# Fitting a nanobody to an acidic protein surface

An acidic surface poses a chemical problem: its carboxylates are comfortable in water, and a binder that covers them must offer something in return. The target here is a PepSY domain-containing protein, and the site includes an acid-bearing strand with neighboring helices and loops. All structures and outcomes below come from computation rather than measurement.

Target sequence: MKTLTALFTAATLAFAANAAFAKDVQPDEVVKLVNAKTIKSLDELKAAAVAKHPGATVTDSELEDEYGRYIYKVELRDAQNVEWDVDLDAKTGEVLKDARDN

Starting nanobody: QVQLVETGGGLVQAGGSLRLSCVASGGGGRIYIDGWFRQAPGKERDFVAGIDRSDGSTYYQDSVKGRFTISRDNAKNTVYLQMNSLKPEDTAVYYCKAKQYFAGGYYYKERVWGRGTLVTVSS

Predicted starting complex, target first:
Amino acid sequence: MKTLTALFTAATLAFAANAAFAKDVQPDEVVKLVNAKTIKSLDELKAAAVAKHPGATVTDSELEDEYGRYIYKVELRDAQNVEWDVDLDAKTGEVLKDARDN
Amino acid sequence: QVQLVETGGGLVQAGGSLRLSCVASGGGGRIYIDGWFRQAPGKERDFVAGIDRSDGSTYYQDSVKGRFTISRDNAKNTVYLQMNSLKPEDTAVYYCKAKQYFAGGYYYKERVWGRGTLVTVSS
């Protein structure tokens, strides 16, 4: 009889903040990007985020520039007071992340 | 280390008004105060109002729409919550929230909370 024992050592550092190595986009630049059609309108992107969690309230958002890729990050709070983070590709509207924020 | 300080809380009769202020002090990096939350006894902290950095949009919990107004004075780096037509169910500790940004165009965002200010609305 042979017993195989696998020891998994995972050094997991849990960080309380959602860190991103990206530059925040200033409000005047956001307007330029929307007007140039480089990204979708923020209202359209917010609506796409809310569609993932119908009835949730937008509580914050932020546009980030990840080396020329624009990521629109939306914070939502649903009727059960659960916070959701929805990240969208700001050019296409594709949902890249939809995660509960504990 | 950054600190957010709320002021303007107190005891007020139903139907009355209060104006809360939030000021950031200390710490490094860039601080953007972006919202108000409240915590009633025995409840979780709940969203009240927010102001979006990206486009200046304001957001409100449904129960406070039309009664509360969030505003920002950039010259003073101060965010306000004007609370009108107060009801006993508005009784809570009110907290402001900010985002803290670090490191020269690339950053680690951190959520920062204030100490809280008590609002008591008597019937």

Numbering runs sequentially along each chain, with no antibody scheme. Every mutation is in the nanobody, whose binding loops are CDR1, CDR2 and CDR3. Each variant is compared with the template, the best design so far, and leaves it unchanged unless adopted.

## D55Q

What does D55Q in CDR2 do? It is predicted to destabilize the complex. Asp55 packs against target Leu42 and forms a salt bridge with Lys46, despite lying near acidic Asp43. The variant has no reliable pose, but losing that bridge plausibly outweighs any relief from repulsion.

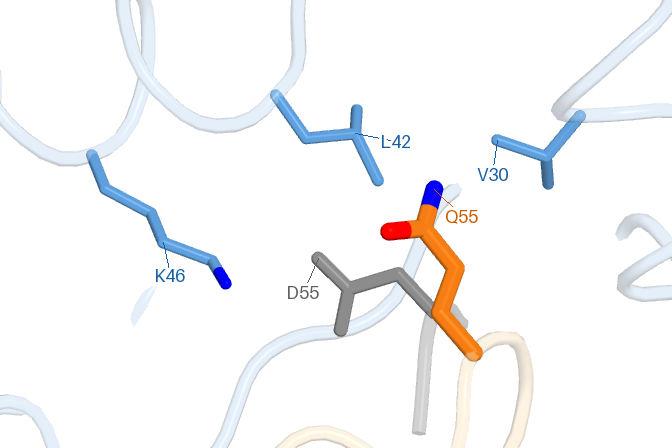
D55Q laid onto the template's pose near target Leu42 and Lys46, with the old side chain gray, the new orange and target residues blue. In every panel, a dashed line is a polar contact in that particular model; the text counts only contacts that most of the models share.

## Y59M

How does Y59M, also in CDR2, fare? It comes out far behind in the prediction. Tyr59 hydrogen-bonds to target Lys46 and rests on the strand at Val58 and Thr59. Methionine offers neither hydroxyl nor ring, which may explain why no dependable pose emerges.

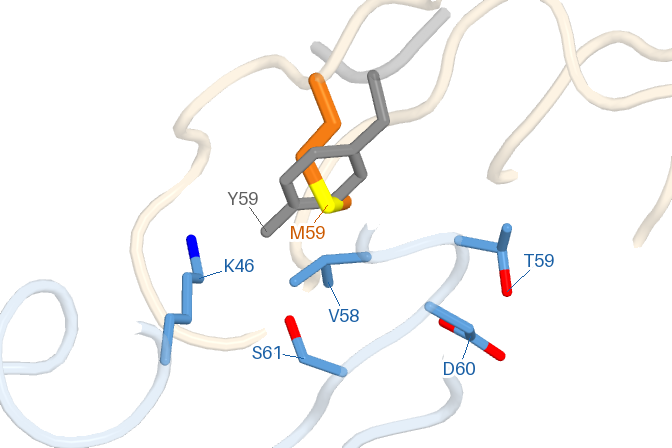
Y59M beside target Lys46, Val58 and Thr59.

## Y101Q

What follows from Y101Q in CDR3? The variant is expected to be a much weaker binder. Tyr101 both packs against target Glu62 and hydrogen-bonds to it. Glutamine can donate a hydrogen bond, yet the pose becomes uncertain, suggesting that the ring's shape matters.

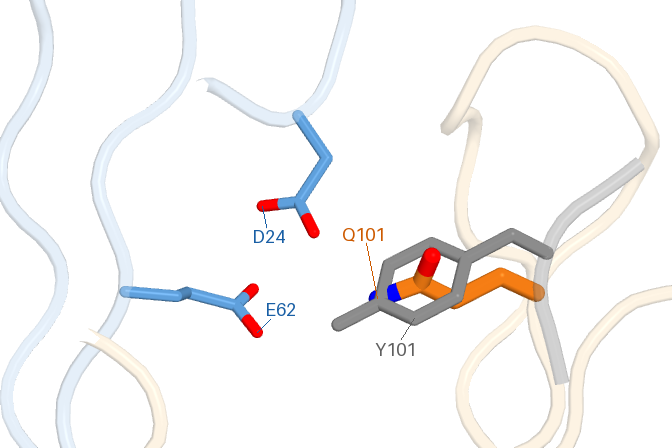
Y101Q with target Asp24 and Glu62.

## Y107G

What is the effect of Y107G in CDR3? The prediction is essentially unchanged. Tyr107 covers target residues Ala22 to Asp24 and hydrogen-bonds to Glu62 and Glu64; glycine makes just a backbone hydrogen bond with Ala22. CDR2 gains bonds to the target strand, perhaps compensating, while binder Arg111 loses its bridge to Glu75.

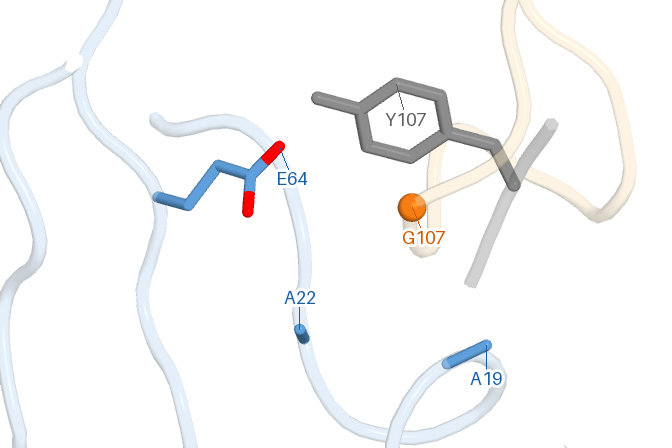
Y107G near target Ala22 and Glu64, with the old binder laid onto the new pose.

## D52P

Where does D52P in CDR2 leave the design? It is predicted to destabilize the complex severely. Asp52 sits near the like charge of target Asp60, but packs against and hydrogen-bonds to Ser61. Proline lacks a polar side chain and restricts the backbone, and either could explain why the variant cannot be placed reliably.

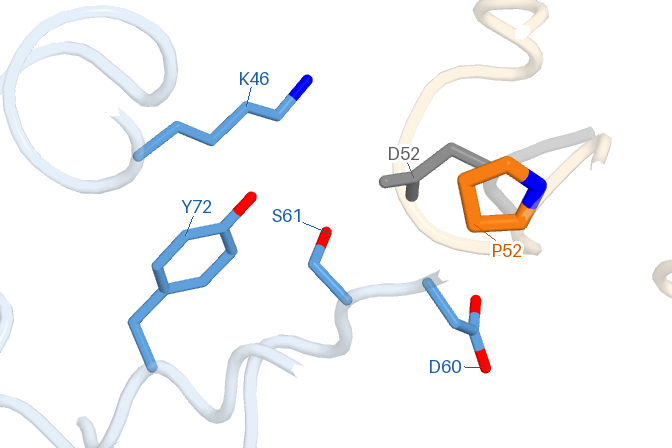
D52P laid onto the template's pose near target Lys46, Asp60 and Ser61.

## Y107P and R111H

What do Y107P and R111H in CDR3 do together? The variant comes out level in the prediction. Pro107 packs against target Lys23 and Glu64 without tyrosine's hydrogen bonds. His111 makes no lasting contact, whereas arginine bridges Glu75, Glu83 and Asp101. Those bridges appear dispensable here, perhaps because water solvates the charges about as well.

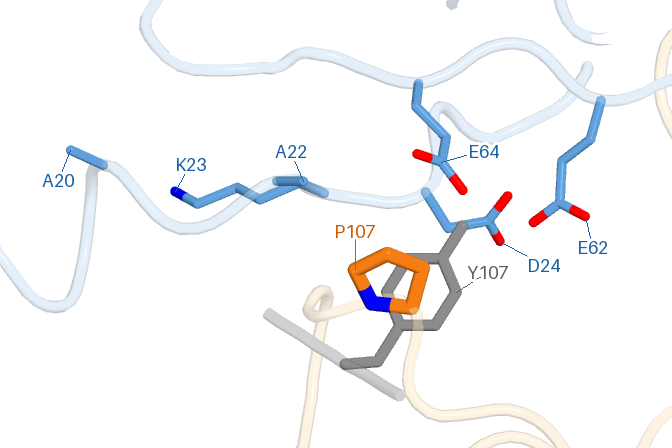
Y107P among target Ala22, Lys23, Asp24 and Glu64.

## D34N and E110Y

How do D34N in CDR1 and E110Y in CDR3 fare? The pair is predicted to stabilize the complex, and this variant becomes the template. Asp34 faces target Asp60, charge against like charge; Asn34 hydrogen-bonds to it and packs against it. CDR2 also gains backbone bonds to the strand. Position 110 has no steady contact either way. Relieved repulsion is the likely explanation, although neither mutation is tested alone.

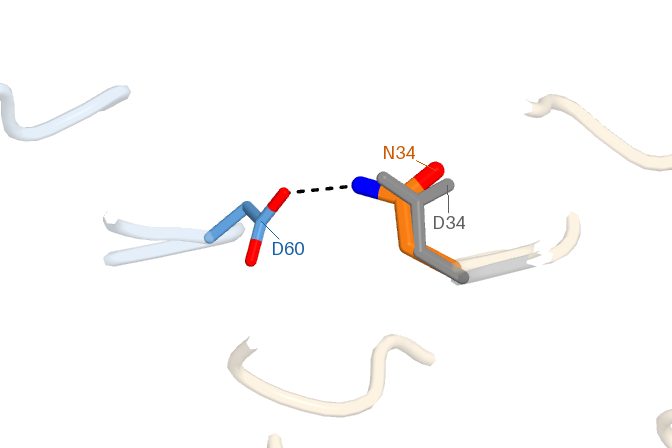
D34N beside target Asp60.

## R53L

What happens with R53L in CDR2? The variant is expected to be a weaker binder. Arg53 forms a salt bridge with target Asp24, and its backbone bonds to Asp60 and Ser61. Leucine instead packs against Pro27, and the pose shifts, breaking framework hydrogen bonds to target Asn81. The new nonpolar contact apparently cannot repay these losses.

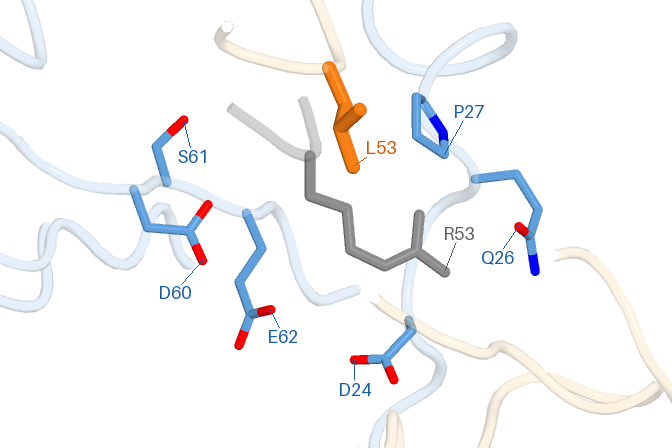
R53L with target Asp24, Pro27, Asp60 and Ser61.

## D52S and S54L

What comes of combining D52S and S54L in CDR2? The variant falls far behind in the prediction. In this template, Asp52 bridges target Lys46 and hydrogen-bonds to Ser61, while Ser54 bonds to Ser61 and the Glu62 backbone. Both polar networks are altered and no trustworthy pose results, so this pair alone cannot show which mutation is responsible.

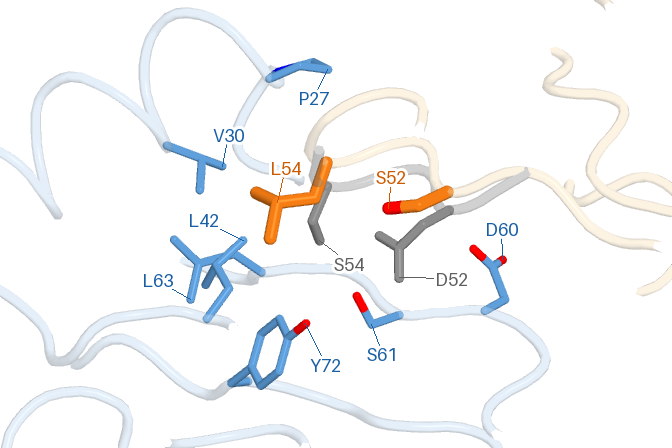
S54L and D52S laid onto the template's pose near target Pro27, Leu42, Asp60 and Ser61.

## D52S

What does D52S do by itself? It is predicted to destabilize the complex greatly, enough to account for the pair's result. Again the pose is unresolved. Serine can hydrogen-bond but cannot form a salt bridge with target Lys46, so the carboxylate seems worth its proximity to Asp60.

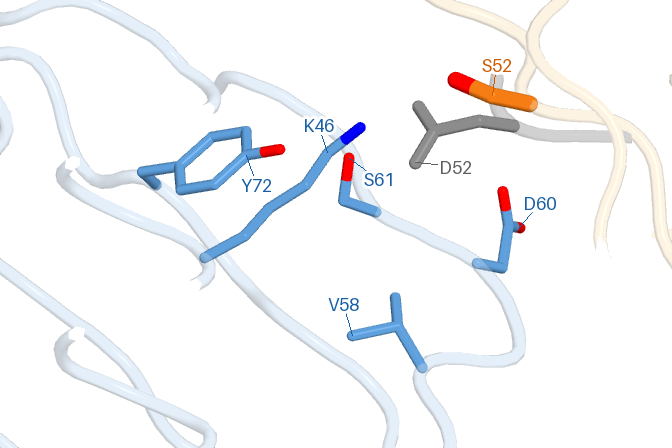
D52S laid onto the template's pose near target Lys46, Asp60 and Ser61.

## S54L

And what does S54L do by itself? This variant is expected to be a stronger binder and becomes the template. Leucine gives up serine's hydrogen bonds to the strand and packs against target Pro27, Leu42 and Glu62. Burying nonpolar surface probably pays better than bonds that water could also supply. In the earlier pair, D52S masked this benefit.

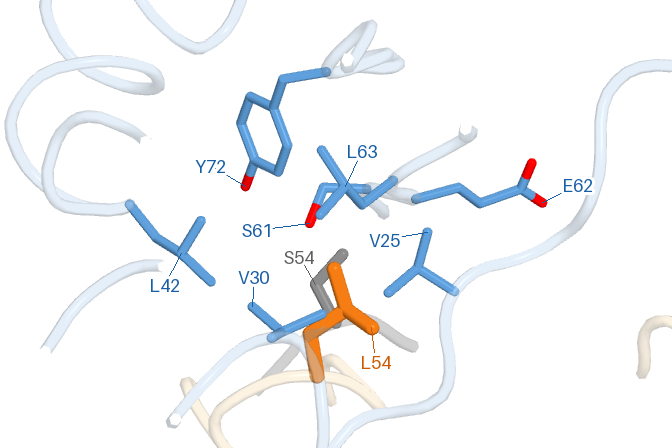
S54L among target Val30, Leu42, Glu62 and Tyr72.

## N34D and Y59W

How do N34D in CDR1 and Y59W in CDR2 fare together? They are predicted to destabilize the complex sharply, and no reliable pose is found. Aspartate returns negative charge to a position that hydrogen-bonds to target Asp60. Tryptophan adds bulk and removes the hydroxyl that binds Lys46. Either could be costly, and their effects cannot be separated.

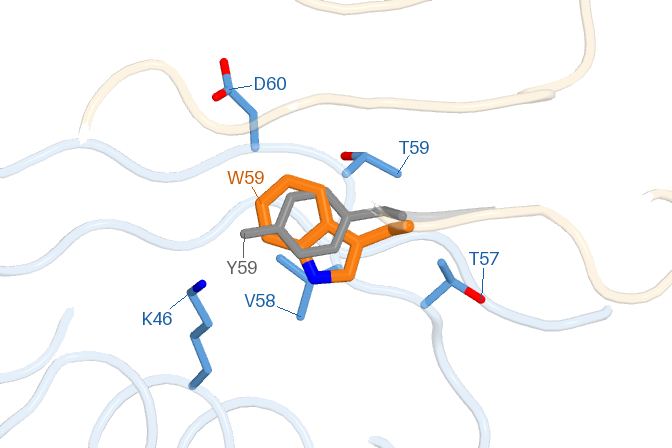
Y59W laid onto the template's pose near target Lys46, Val58 and Thr59.

## Y59N

What about Y59N alone? It comes out behind in the prediction. Asparagine packs against target Thr57 and hydrogen-bonds to the Val58 backbone, but loses tyrosine's bond to Lys46 and its packing on Val58 and Thr59. The substitutions here suggest that tyrosine suits the position by combining reach, a flat ring and a hydroxyl.

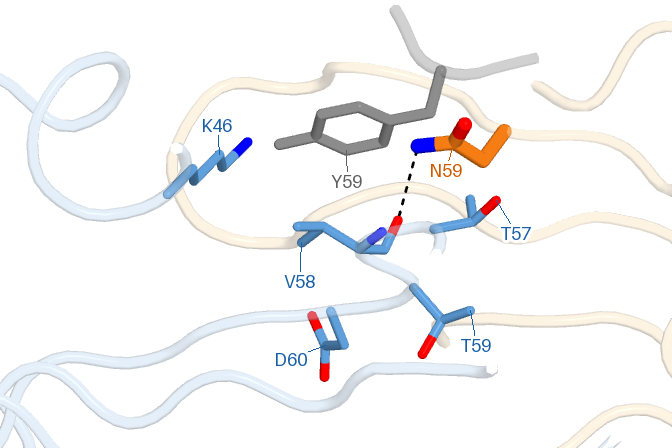
Y59N with target Lys46, Thr57, Val58 and Thr59.

## Y101P

What does Y101P do in CDR3? The variant is expected to be a far weaker binder. Tyr101 packs against target Asp24 and Glu62 and hydrogen-bonds to the latter; proline only grazes Asp24. The pose shifts, and binder Lys99 loses its salt bridge to Glu62. As with glutamine, losing the aromatic ring seems to undermine the wider interface.

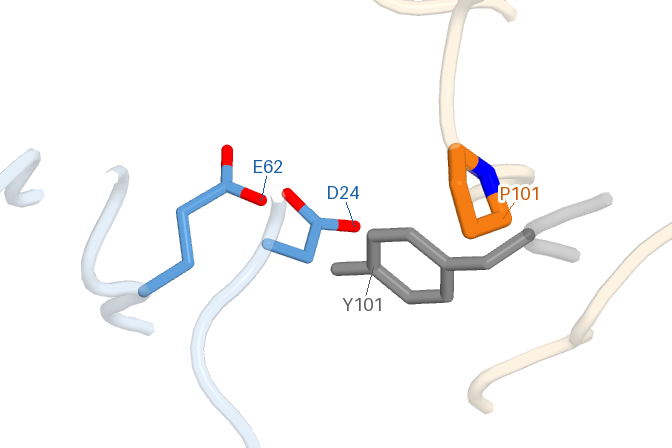
Y101P beside target Asp24 and Glu62.

## D52N and R111Y

What results from D52N in CDR2 with R111Y in CDR3? The pair lands far behind in the prediction, with no convincing pose. Asparagine keeps aspartate's shape but not the charge that pairs with target Lys46, and tyrosine cannot form arginine's three salt bridges. Earlier variants cast more suspicion on position 52, but neither mutation is isolated.

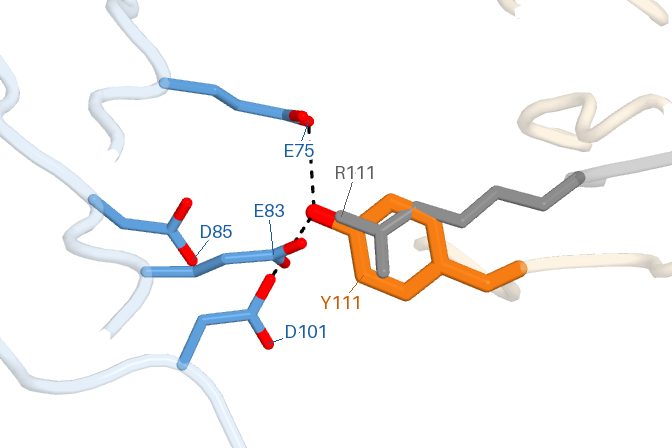
R111Y near target Glu75, Glu83 and Asp101.

## L54G and Y106P

How does the design respond to L54G in CDR2 with Y106P in CDR3? The combination is predicted to destabilize the complex markedly. Glycine gives up leucine's packing, merely brushing target Pro27 and Ser61. Position 106 only skims the target, at Ala22 before and Ala20 and Phe21 after. Lost packing is the likelier cause, though proline could also distort CDR3.

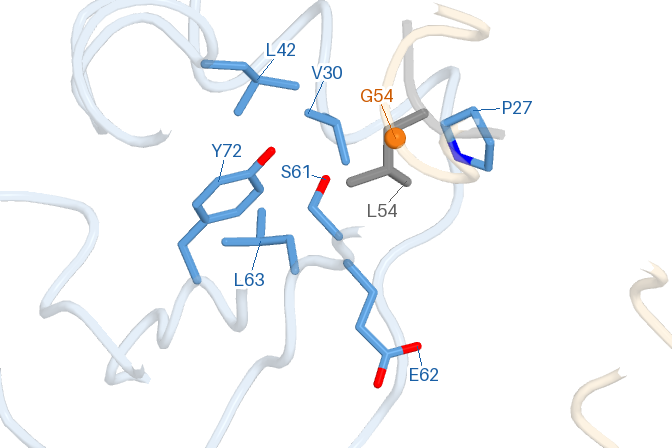
L54G among target Pro27, Leu42, Ser61 and Glu62.

## N34Q

What does N34Q do in CDR1? It comes out ahead in the prediction and is adopted. Asn34 hydrogen-bonds to target Asp60; glutamine packs against Asp60 and bonds to the Thr59 backbone. Its extra methylene probably supplies the reach while keeping the position neutral. Elsewhere, binder Leu54 gains contact with Val30, and binder Lys97 loses its bridge to Glu75.

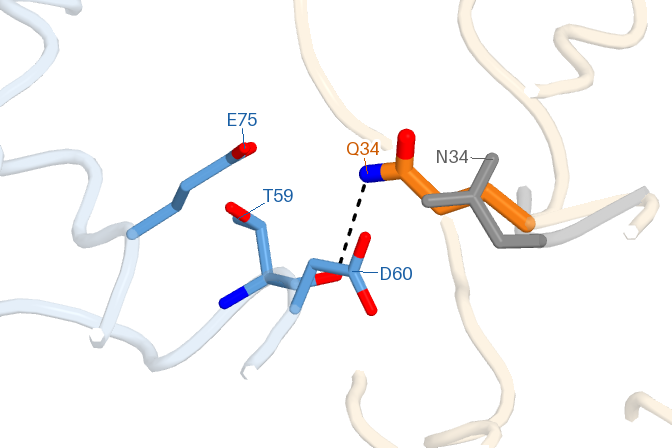
N34Q with target Thr59, Asp60 and Glu75.

## What this target wants from a binder

The best design carries D34Q, S54L and E110Y. It has a confidently modelled interface and is expected to be a much stronger binder than the starting nanobody.

Final sequence: QVQLVETGGGLVQAGGSLRLSCVASGGGGRIYIQGWFRQAPGKERDFVAGIDRLDGSTYYQDSVKGRFTISRDNAKNTVYLQMNSLKPEDTAVYYCKAKQYFAGGYYYKYRVWGRGTLVTVSS

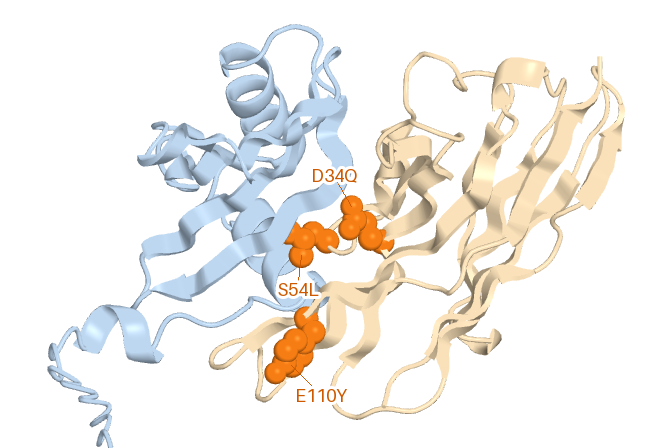
The final complex, with the target pale blue, the binder pale orange and the side chains that differ from the start as orange spheres.

The predictions favor matching each patch of this surface separately. Beside target Asp60, they favor a neutral amide at binder position 34, with glutamine ahead of asparagine. At position 54 they favor leucine, which ends up packed among target Pro27, Val30, Leu42, Glu62 and Tyr72.

Despite the site's acidity, they also favor keeping binder Asp52 and Asp55, which join Tyr59 around target Lys46. Binder Arg53 pairs with target Asp24, and Tyr101 supplies a ring and a hydroxyl against Glu62. Binder Lys99 and Lys109 also meet target acids, though neither is tested. Position 107 appears tolerant, Arg111 may be dispensable, and Tyr110 has no demonstrated role.

The predictions argue against neutralizing the aspartates near target Lys46, replacing binder Tyr59 or Tyr101, or trading Arg53 for leucine. Less directly, they discourage an acid at position 34 and the removal of the side chain at 54.